Side-chain swaps in a nanobody designed against a PilZ domain-containing protein

The target, a bacterial PilZ domain-containing protein, had the sequence: MAKNSQEQRRFPRVPAEKAVLVKKLGDESSETLAKTRMVGGGGCMFVHHESLGVGTAVELLISLPSRVIKAQGRVVWETVAQGGTVEVGVEFLDVSAKDRRALEAAVAGAVAAVS

The starting binder, a nanobody of 123 residues, had the sequence: QVQLVESGGGLVQAGGSLRLSCAASGATSSLDIMTWFRQAPGKEREFVAAVMWSDGFATYLPSVKGRFTISRDNAKNTVYLQMSSLKPEDTAVYYCGGLKTLGPLRADFIDYWGQGTQVTVSS

Predicted starting complex, target first:
């Protein structure tokens, strides 16, 4: 129980489908419109039509119920799925406190919708 | 099977406005994304704007952001492109496009095309 404050600082990731525009930094012509599958305050997961590459810097515009946020992040894992699509995990590197609150509200809303 | 029909193009002076419409018919519930592309003479078809049918999330070509607005009307199965502060370089045939699944906003990934509507901006 002494670790509850550190666990409460973790950003829970939940199933949530949110529109996301995916931009590989330095390549403006490669924008892709996708949906997240998991969202949390510290990162997200989405399906992409091709590999972005682990370690790749991305800019994400994520459509949340309250507002569209801009999050810069890094691809931390990828898994090739059936049909040649790629599941992409991103860790957010630069999220303002206001944007984090919007992410946390969207997470809370997604949990309530499932229950 | 989806059919897309554009309208609203025409001749307008620089600084003017036009509103393009794209009426969708057929199995429109299968579409995730509606788009506008444009093609100027001698150039490749260029992405202009996209909107997600489900929630209205929109994105734009940087050079038109702030001047163009894409929107949808679910009751009419129609997507609009409101164009303002038009410039001669906006002259092109504008095409409505539809995507059945989420993906790249590039012409070779579009599942359905309209026939296009001409927009001409005079100086």
């Amino acid at each position: 129980m002494a670790k509850n404050s550190q666990e409460q600082r973790r950003f829970p990731r939940v199933p949530a489908e949110k529109a996301v525009l995916v931009k590989k930094l330095g390549d403006e012509s490669s924008e892709t419109l996708a949906k997240t599958r998991m969202v949390g305050g510290g990162g997200c997961m989405f399906v992409h039509h091709e590999s972005l590459g682990v370690g790749t810097a991305v800019e994400l515009l994520i459509s949340l119920p309250s507002r569209v946020i801009k999050a810069q992040g890094r691809v931390v894992w990828e898994t090739v799925a059936q049909g040649g699509t790629v599941e992409v995990g991103v860790e957010f590197l630069d999220v303002s406190a206001k944007d984090r609150r919007a992410l946390e509200a969207a997470v809370a809303g997604a949990v309530a919708a499932v229950s | 099977q989806v059919q897309l029909v554009e309208s609203g193009g025409g001749l307008v002076q620089a600084g003017g406005s036009l509103r393009l419409s794209c009426a969708a018919s057929g199995a429109t519930s299968s579409l995730d994304i509606m788009t506008w592309f444009r093609q100027a003479p001698g150039k490749e078809r260029e992405f202009v704007a996209a909107v997600m049918w489900s929630d209205g999330f929109a994105t734009y070509l940087p050079s038109v952001k702030g001047r163009f607005t894409i929107s949808r009307d679910n009751a009419k199965n129609t997507v609009y492109l409101q164009m303002s502060s038009l410039k001669p370089e906006d002259t092109a045939v504008y095409y409505c496009g539809g995507l059945k699944t989420l993906g790249p906003l590039r012409a070779d990934f579009i599942d359905y095309w309209g026939q296009g509507t001409q927009v001409t901006v005079s100086s």

The modelled site comprised the target's strand residues A19, L21, L33, A34, K35, S63 and V68, together with its loop residue H49. The nanobody met them with its three variable loops, CDR1, CDR2 and CDR3. Residues are numbered sequentially along each chain, without an antibody scheme. All structures and binding outcomes described here were computed, and none was measured. Each round altered the best design so far, termed the incumbent, and was compared with it.

1. The binder's I was changed to D at position 33, in CDR1. Predicted affinity after this swap stood far below the incumbent's. The isoleucine had rested against the target's L33, whereas the variant could not be placed with confidence. Aspartate is shorter and charged, and is costly to strip of water, so it probably made a poor neighbour for a leucine. The binder kept I33.

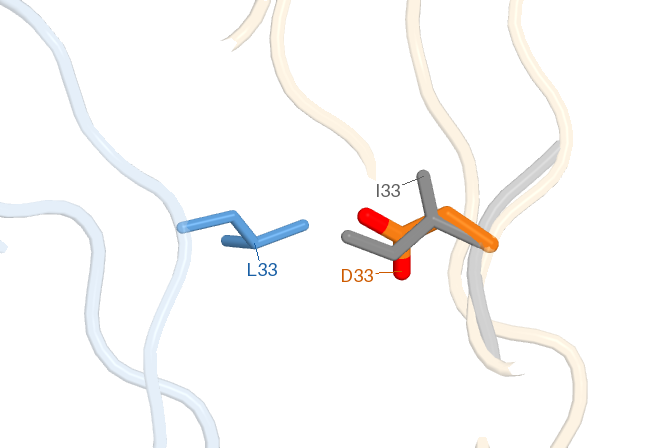
The swap of I to D at binder position 33 beside target L33, with the variant laid onto the earlier pose, the old side chain in gray, the new one in orange and the target in blue. Only one of the repeated predictions is pictured each time, with dashes for its possible hydrogen bonds; only those that persist from model to model count as bonds in the text.

2. In CDR3, the binder's G became D at position 103. Following this swap, the binder was predicted to hold the target far less tightly. The glycine had formed a main-chain hydrogen bond with the backbone of target L33, and no reliable pose emerged with aspartate. Such bonds draw two chains close together, so either the added bulk or the charge may have interfered. The swap was discarded.

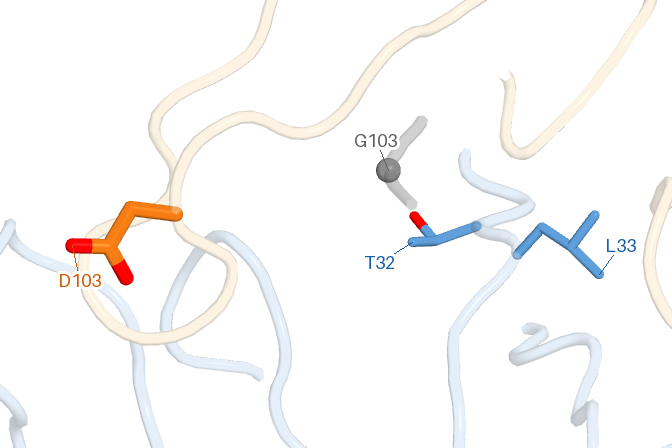
G to D at binder position 103, laid onto the earlier pose near target T32 and L33.

3. The same binder site was changed from G to I at position 103. Given this swap, the variant was expected to fall far short of the incumbent in binding. Again, the pose with its backbone bond to target L33 gave way to an uncertain placement. Because isoleucine is uncharged, the two rounds together pointed to a lack of room, or to a backbone shape that only glycine adopts easily. Glycine stayed.

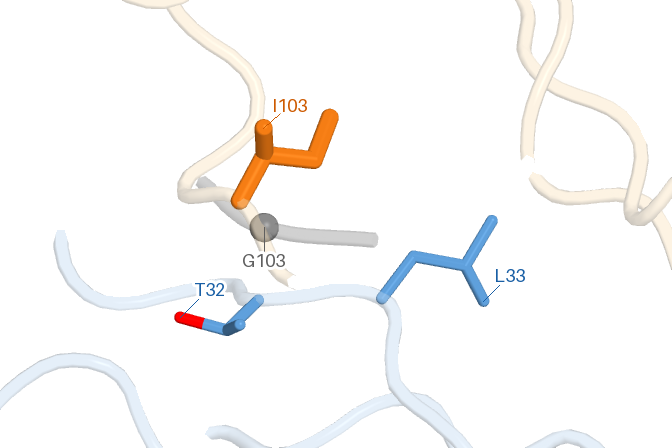
G to I at binder position 103, shown with target T32 and L33.

4. The binder's F was replaced by S at position 57, in CDR2. Computed affinity lay far below that of the incumbent. The phenylalanine had covered a largely nonpolar patch formed by target A19, L21, L33, S63 and V68, and the serine variant found no dependable pose. A small polar side chain presumably left this surface uncovered, and F57 was retained.

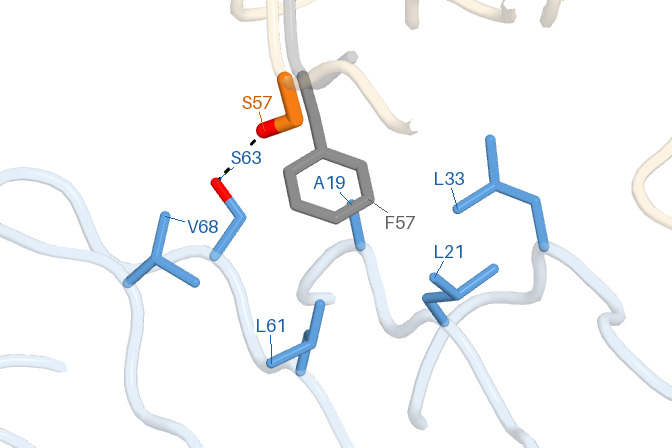
F to S at binder position 57, among target A19, L21, L33, L61, S63 and V68.

5. This round swapped the binder's L to I at position 102, in CDR3. With that change, the binder was predicted to bind less tightly. The leucine had lain against target A34 and K35, but the isoleucine variant's position was unresolved. The two residues are isomers, which suggested that shape mattered: isoleucine branches next to the backbone and may have fitted less comfortably. Leucine remained.

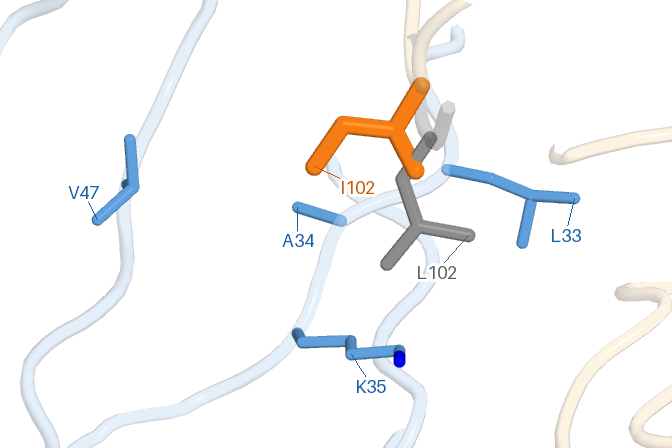
L to I at binder position 102, with target L33, A34, K35 and V47.

6. Two swaps were made in the binder's CDR2, F to N at position 57 and T to Y at position 59. The variant was expected to bind far more weakly than the incumbent. F57 had spanned the nonpolar patch and T59 had touched target L21, but no trustworthy pose was obtained with their replacements. Losing the ring at 57 was a plausible cause in view of round 4, although this round could not separate the swaps. Neither was carried forward.

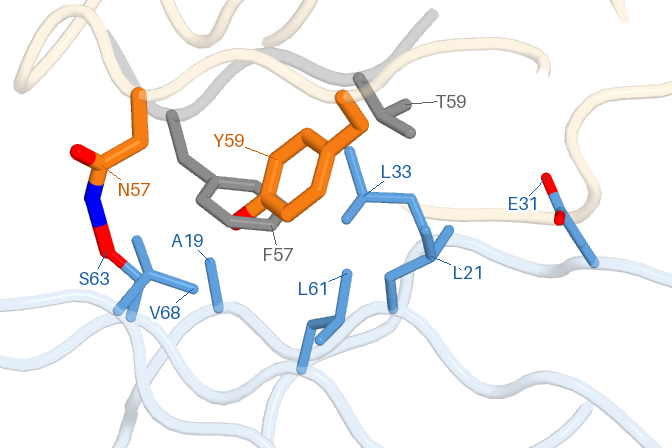
F to N at binder position 57 and T to Y at position 59, near target A19, L21, E31, L33, L61, S63 and V68.

7. The binder's CDR3 received P to W at position 104 and R to K at position 106. Predicted affinity after these swaps stood far above the incumbent's. Proline had met only target H49. Tryptophan lay against target K24, S30, E31, T32, H48 and H49, hydrogen-bonded to H49 and E50, and made a backbone hydrogen bond to T32. The binder's G103 also gained a backbone bond to T32. Position 106 stayed peripheral, with arginine grazing target S29 and H49 and lysine grazing S30.

Tryptophan offers a broad ring and, unlike proline, a backbone NH, which could suit a surface that mixes packing with polar groups. It was the likelier source of the gain, but neither swap was tested alone. Both entered the new incumbent.

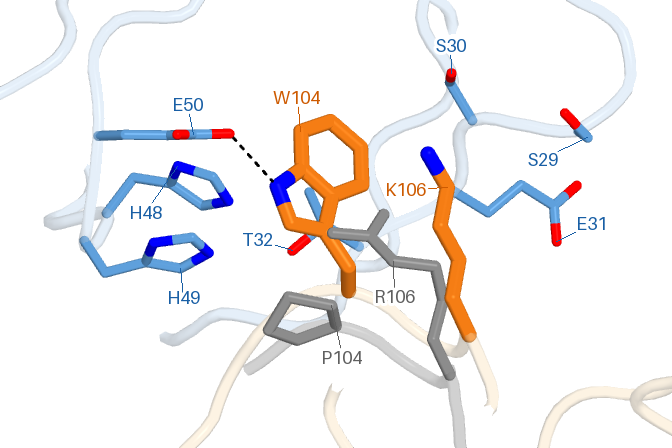
P to W at binder position 104 and R to K at position 106, with target S29, S30, E31, T32, H48, H49 and E50.

8. Also in the binder's CDR3, L was changed to H at position 105 and K to N at position 106. Following these swaps, much looser binding was predicted. L105 had leaned on target L33 and formed a backbone hydrogen bond with E31, while K106 had only brushed S30. The variant had no well-defined pose. A polar histidine may have suited the target's leucine poorly, although a contribution from the asparagine could not be excluded. Both swaps were dropped.

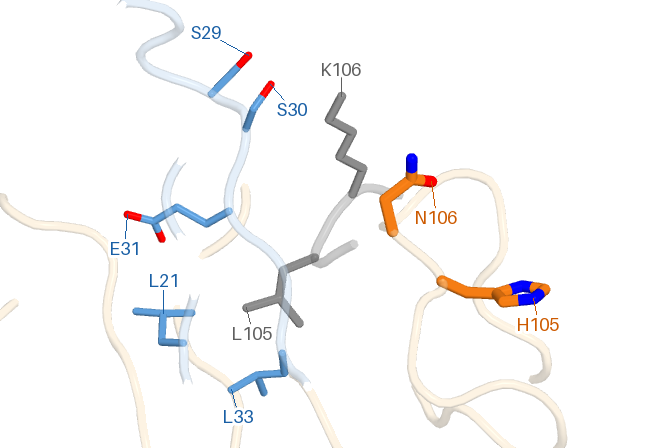
L to H at binder position 105 and K to N at position 106, laid onto the earlier pose by target L21, S29, S30, E31 and L33.

9. The binder's D became A at position 32, in CDR1. Given this swap, the variant was expected to surpass the incumbent in binding. Neither residue touched the target consistently, so the contacts did not explain the gain. An indirect effect on the loop's shape or charge was possible. A32 was carried forward.

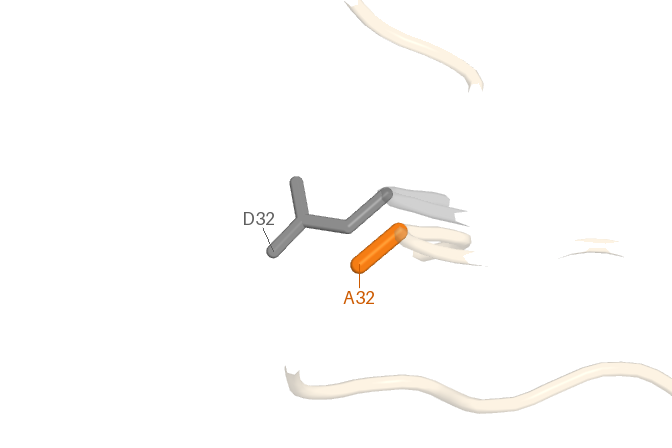
D to A at binder position 32, with no target residue close enough to be drawn.

10. The binder was changed from I to R at position 33 and from L to F at position 102. Its modelled affinity fell far below the incumbent's. The nanobody adopted a different pose, in which R33 formed a salt bridge with target E87 and F102 sat against target R13, M38 and M45. These contacts replaced those of I33 with target L33, and of L102 with target A34 and K35. One or both larger side chains probably suited the original site poorly, and the new salt bridge apparently did not compensate. The incumbent was unchanged.

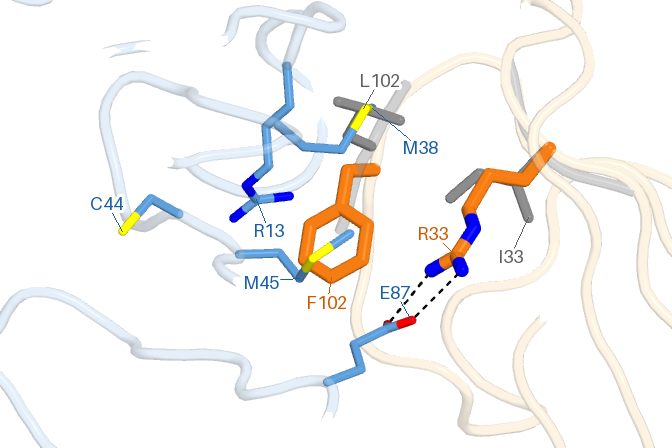
I to R at binder position 33 and L to F at position 102, with the old binder laid onto the new pose near target R13, M38, C44, M45 and E87.

11. A single swap took the binder from L to Y at position 102. Following it, the binder was predicted to bind less tightly. Tyrosine preserved the packing on target A34 and K35 and added a backbone hydrogen bond with H49. The binder's W104 gained a backbone bond to target H49 and packing on E50, and its K106 bonded to target S30. However, G103 lost its backbone bond with target L33, and W104 lost its own with T32. The ring seemed to shift CDR3 along the target, exchanging bonds to the strand for less useful ones. L102 was kept.

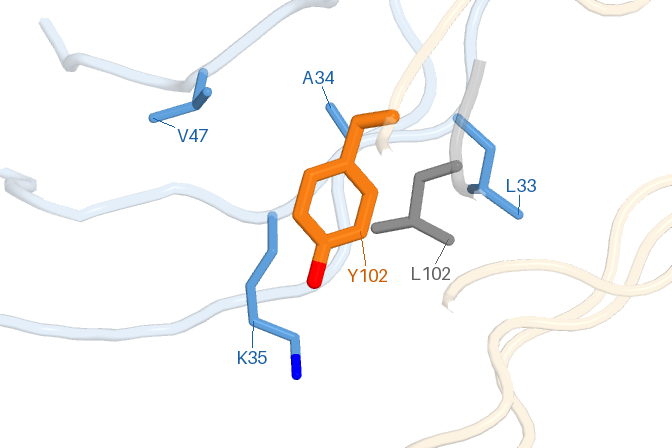
L to Y at binder position 102, alongside target L33, A34, K35 and V47.

12. In the binder's CDR2, T was swapped to Y at position 59. The variant was expected to outperform the incumbent in binding. Threonine had reached only target L21, whereas tyrosine extended to E31 and L61 as well. A ring with a polar tip plausibly suited this meeting of leucines and a glutamate. The result also suggested that N57 had been the liability in round 6. Y59 joined the incumbent.

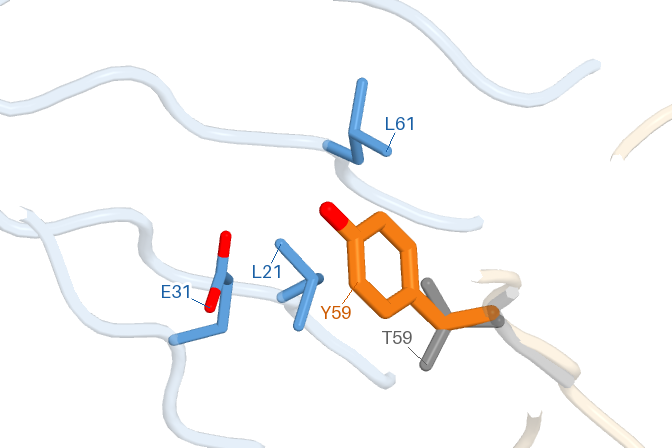
T to Y at binder position 59, facing target L21, E31 and L61.

13. The binder's Y was then changed to F at position 59. Predicted affinity after the swap stood far below the incumbent's. Tyrosine had contacted target L21, E31 and L61, yet with only its hydroxyl removed the binder could no longer be positioned reliably. This implied that the hydroxyl mattered, perhaps through the polar surroundings of E31. No hydrogen bond from it had been identified, so the contacts left the size of the loss unexplained. Tyrosine stayed.

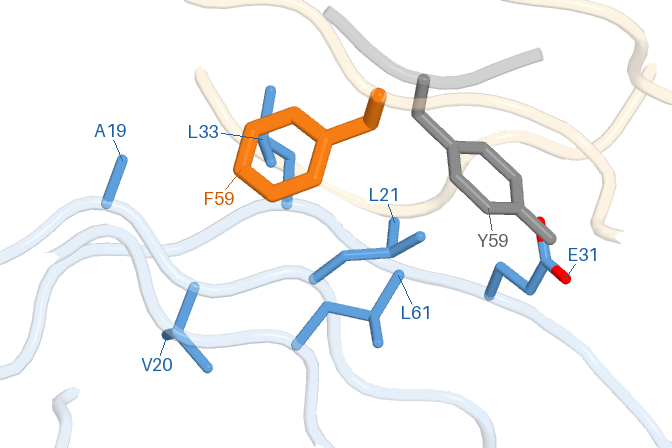
Y to F at binder position 59, with target A19, V20, L21, E31, L33 and L61.

14. The binder's CDR2 was altered by S to P at position 54 and F to L at position 57. Following these swaps, its computed hold on the target was far weaker. S54 had hydrogen-bonded to target K35, whereas proline made no lasting contact. L57 still met target A19, L21, L33 and V68, and reached V20, but no longer touched S63. The binder's W104 also lost its packing on target H49. The missing hydroxyl, a stiffer loop or the smaller side chain at 57 could each have contributed. Both swaps were set aside.

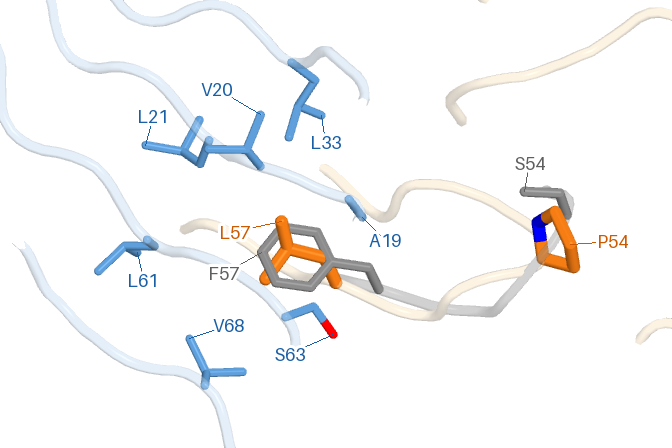
S to P at binder position 54 and F to L at position 57, near target A19, V20, L21, L33, L61, S63 and V68.

15. In CDR3, the binder's G became A at position 103. Given this swap, the variant was expected to trail the incumbent in binding by a wide margin. Alanine kept the backbone bond to target T32 and touched H49, but lost the bond with L33. The binder's W104 also lost its backbone bond to target T32, and its Y59 parted from target L61. Even a methyl group thus appeared to disturb the fit, in agreement with rounds 2 and 3. Glycine was retained.

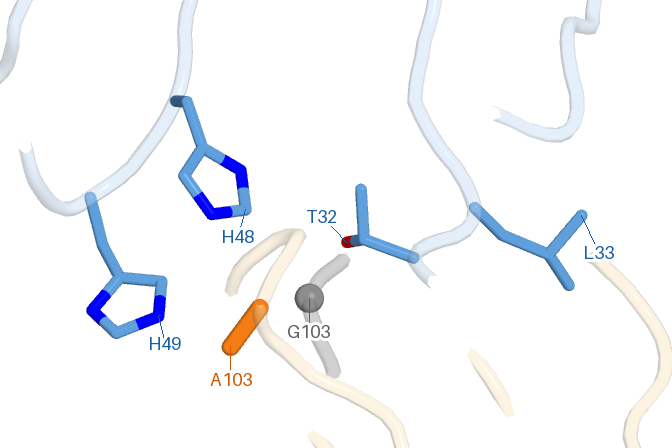
G to A at binder position 103, beside target T32, L33, H48 and H49.

16. The binder's L was exchanged for I at position 105, in CDR3. Predicted affinity stood about level with the incumbent's. Both residues packed against target E31 and L33 and formed the backbone hydrogen bond with E31. This position seemed to accept either aliphatic shape, unlike position 102. The incumbent kept its leucine.

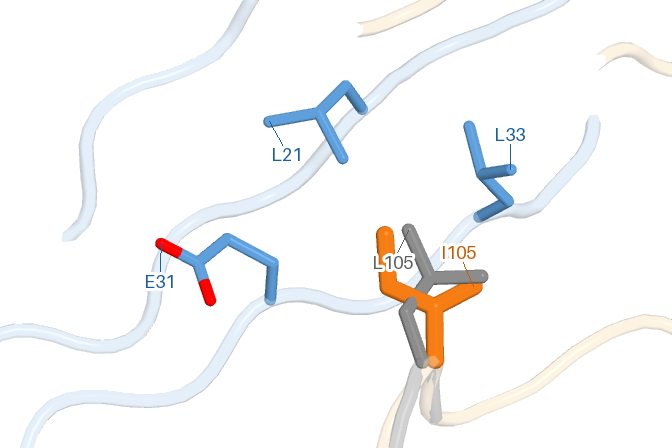
L to I at binder position 105, with target L21, E31 and L33.

The best design overall was the incumbent established in round 12. It carried D to A at position 32, T to Y at position 59, P to W at position 104 and R to K at position 106. Its modelled interface was confident, and it was predicted to bind far better than the starting nanobody.

Its sequence was: QVQLVESGGGLVQAGGSLRLSCAASGATSSLAIMTWFRQAPGKEREFVAAVMWSDGFAYYLPSVKGRFTISRDNAKNTVYLQMSSLKPEDTAVYYCGGLKTLGWLKADFIDYWGQGTQVTVSS

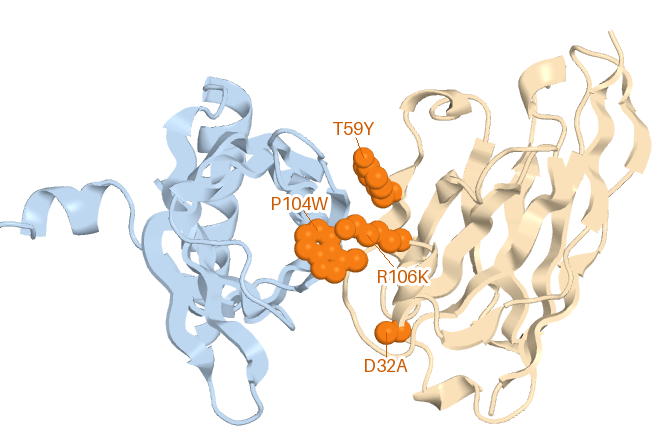
The whole final complex, with the target in pale blue, the binder in pale orange and the side chains that differ from the start as orange spheres.

The predictions favored a binder whose CDR3 ran closely along the target's E31, T32 and L33, held by backbone hydrogen bonds. In that loop they favored leucine at 102, glycine at 103 and either leucine or isoleucine at 105. Tryptophan at 104, introduced together with the peripheral K106, supplied broad packing and hydrogen bonds towards the target's H49 and E50.

Elsewhere on the binder, they favored phenylalanine at 57 over the nonpolar patch around target A19, L21, L33 and V68, tyrosine at 59 by target L21, E31 and L61, and isoleucine at 33 against target L33. Serine at 54 offered a hydrogen bond to target K35, though its value was never isolated. Alanine was preferred to aspartate at 32, for reasons the contacts did not reveal.

The predictions argued against adding a side chain at binder position 103, placing charge at 33, putting small polar residues at 57, removing the tyrosine hydroxyl at 59, and using isoleucine or a ring at 102. New contacts were not favored when they came at the expense of the backbone bonds to the target's T32 and L33.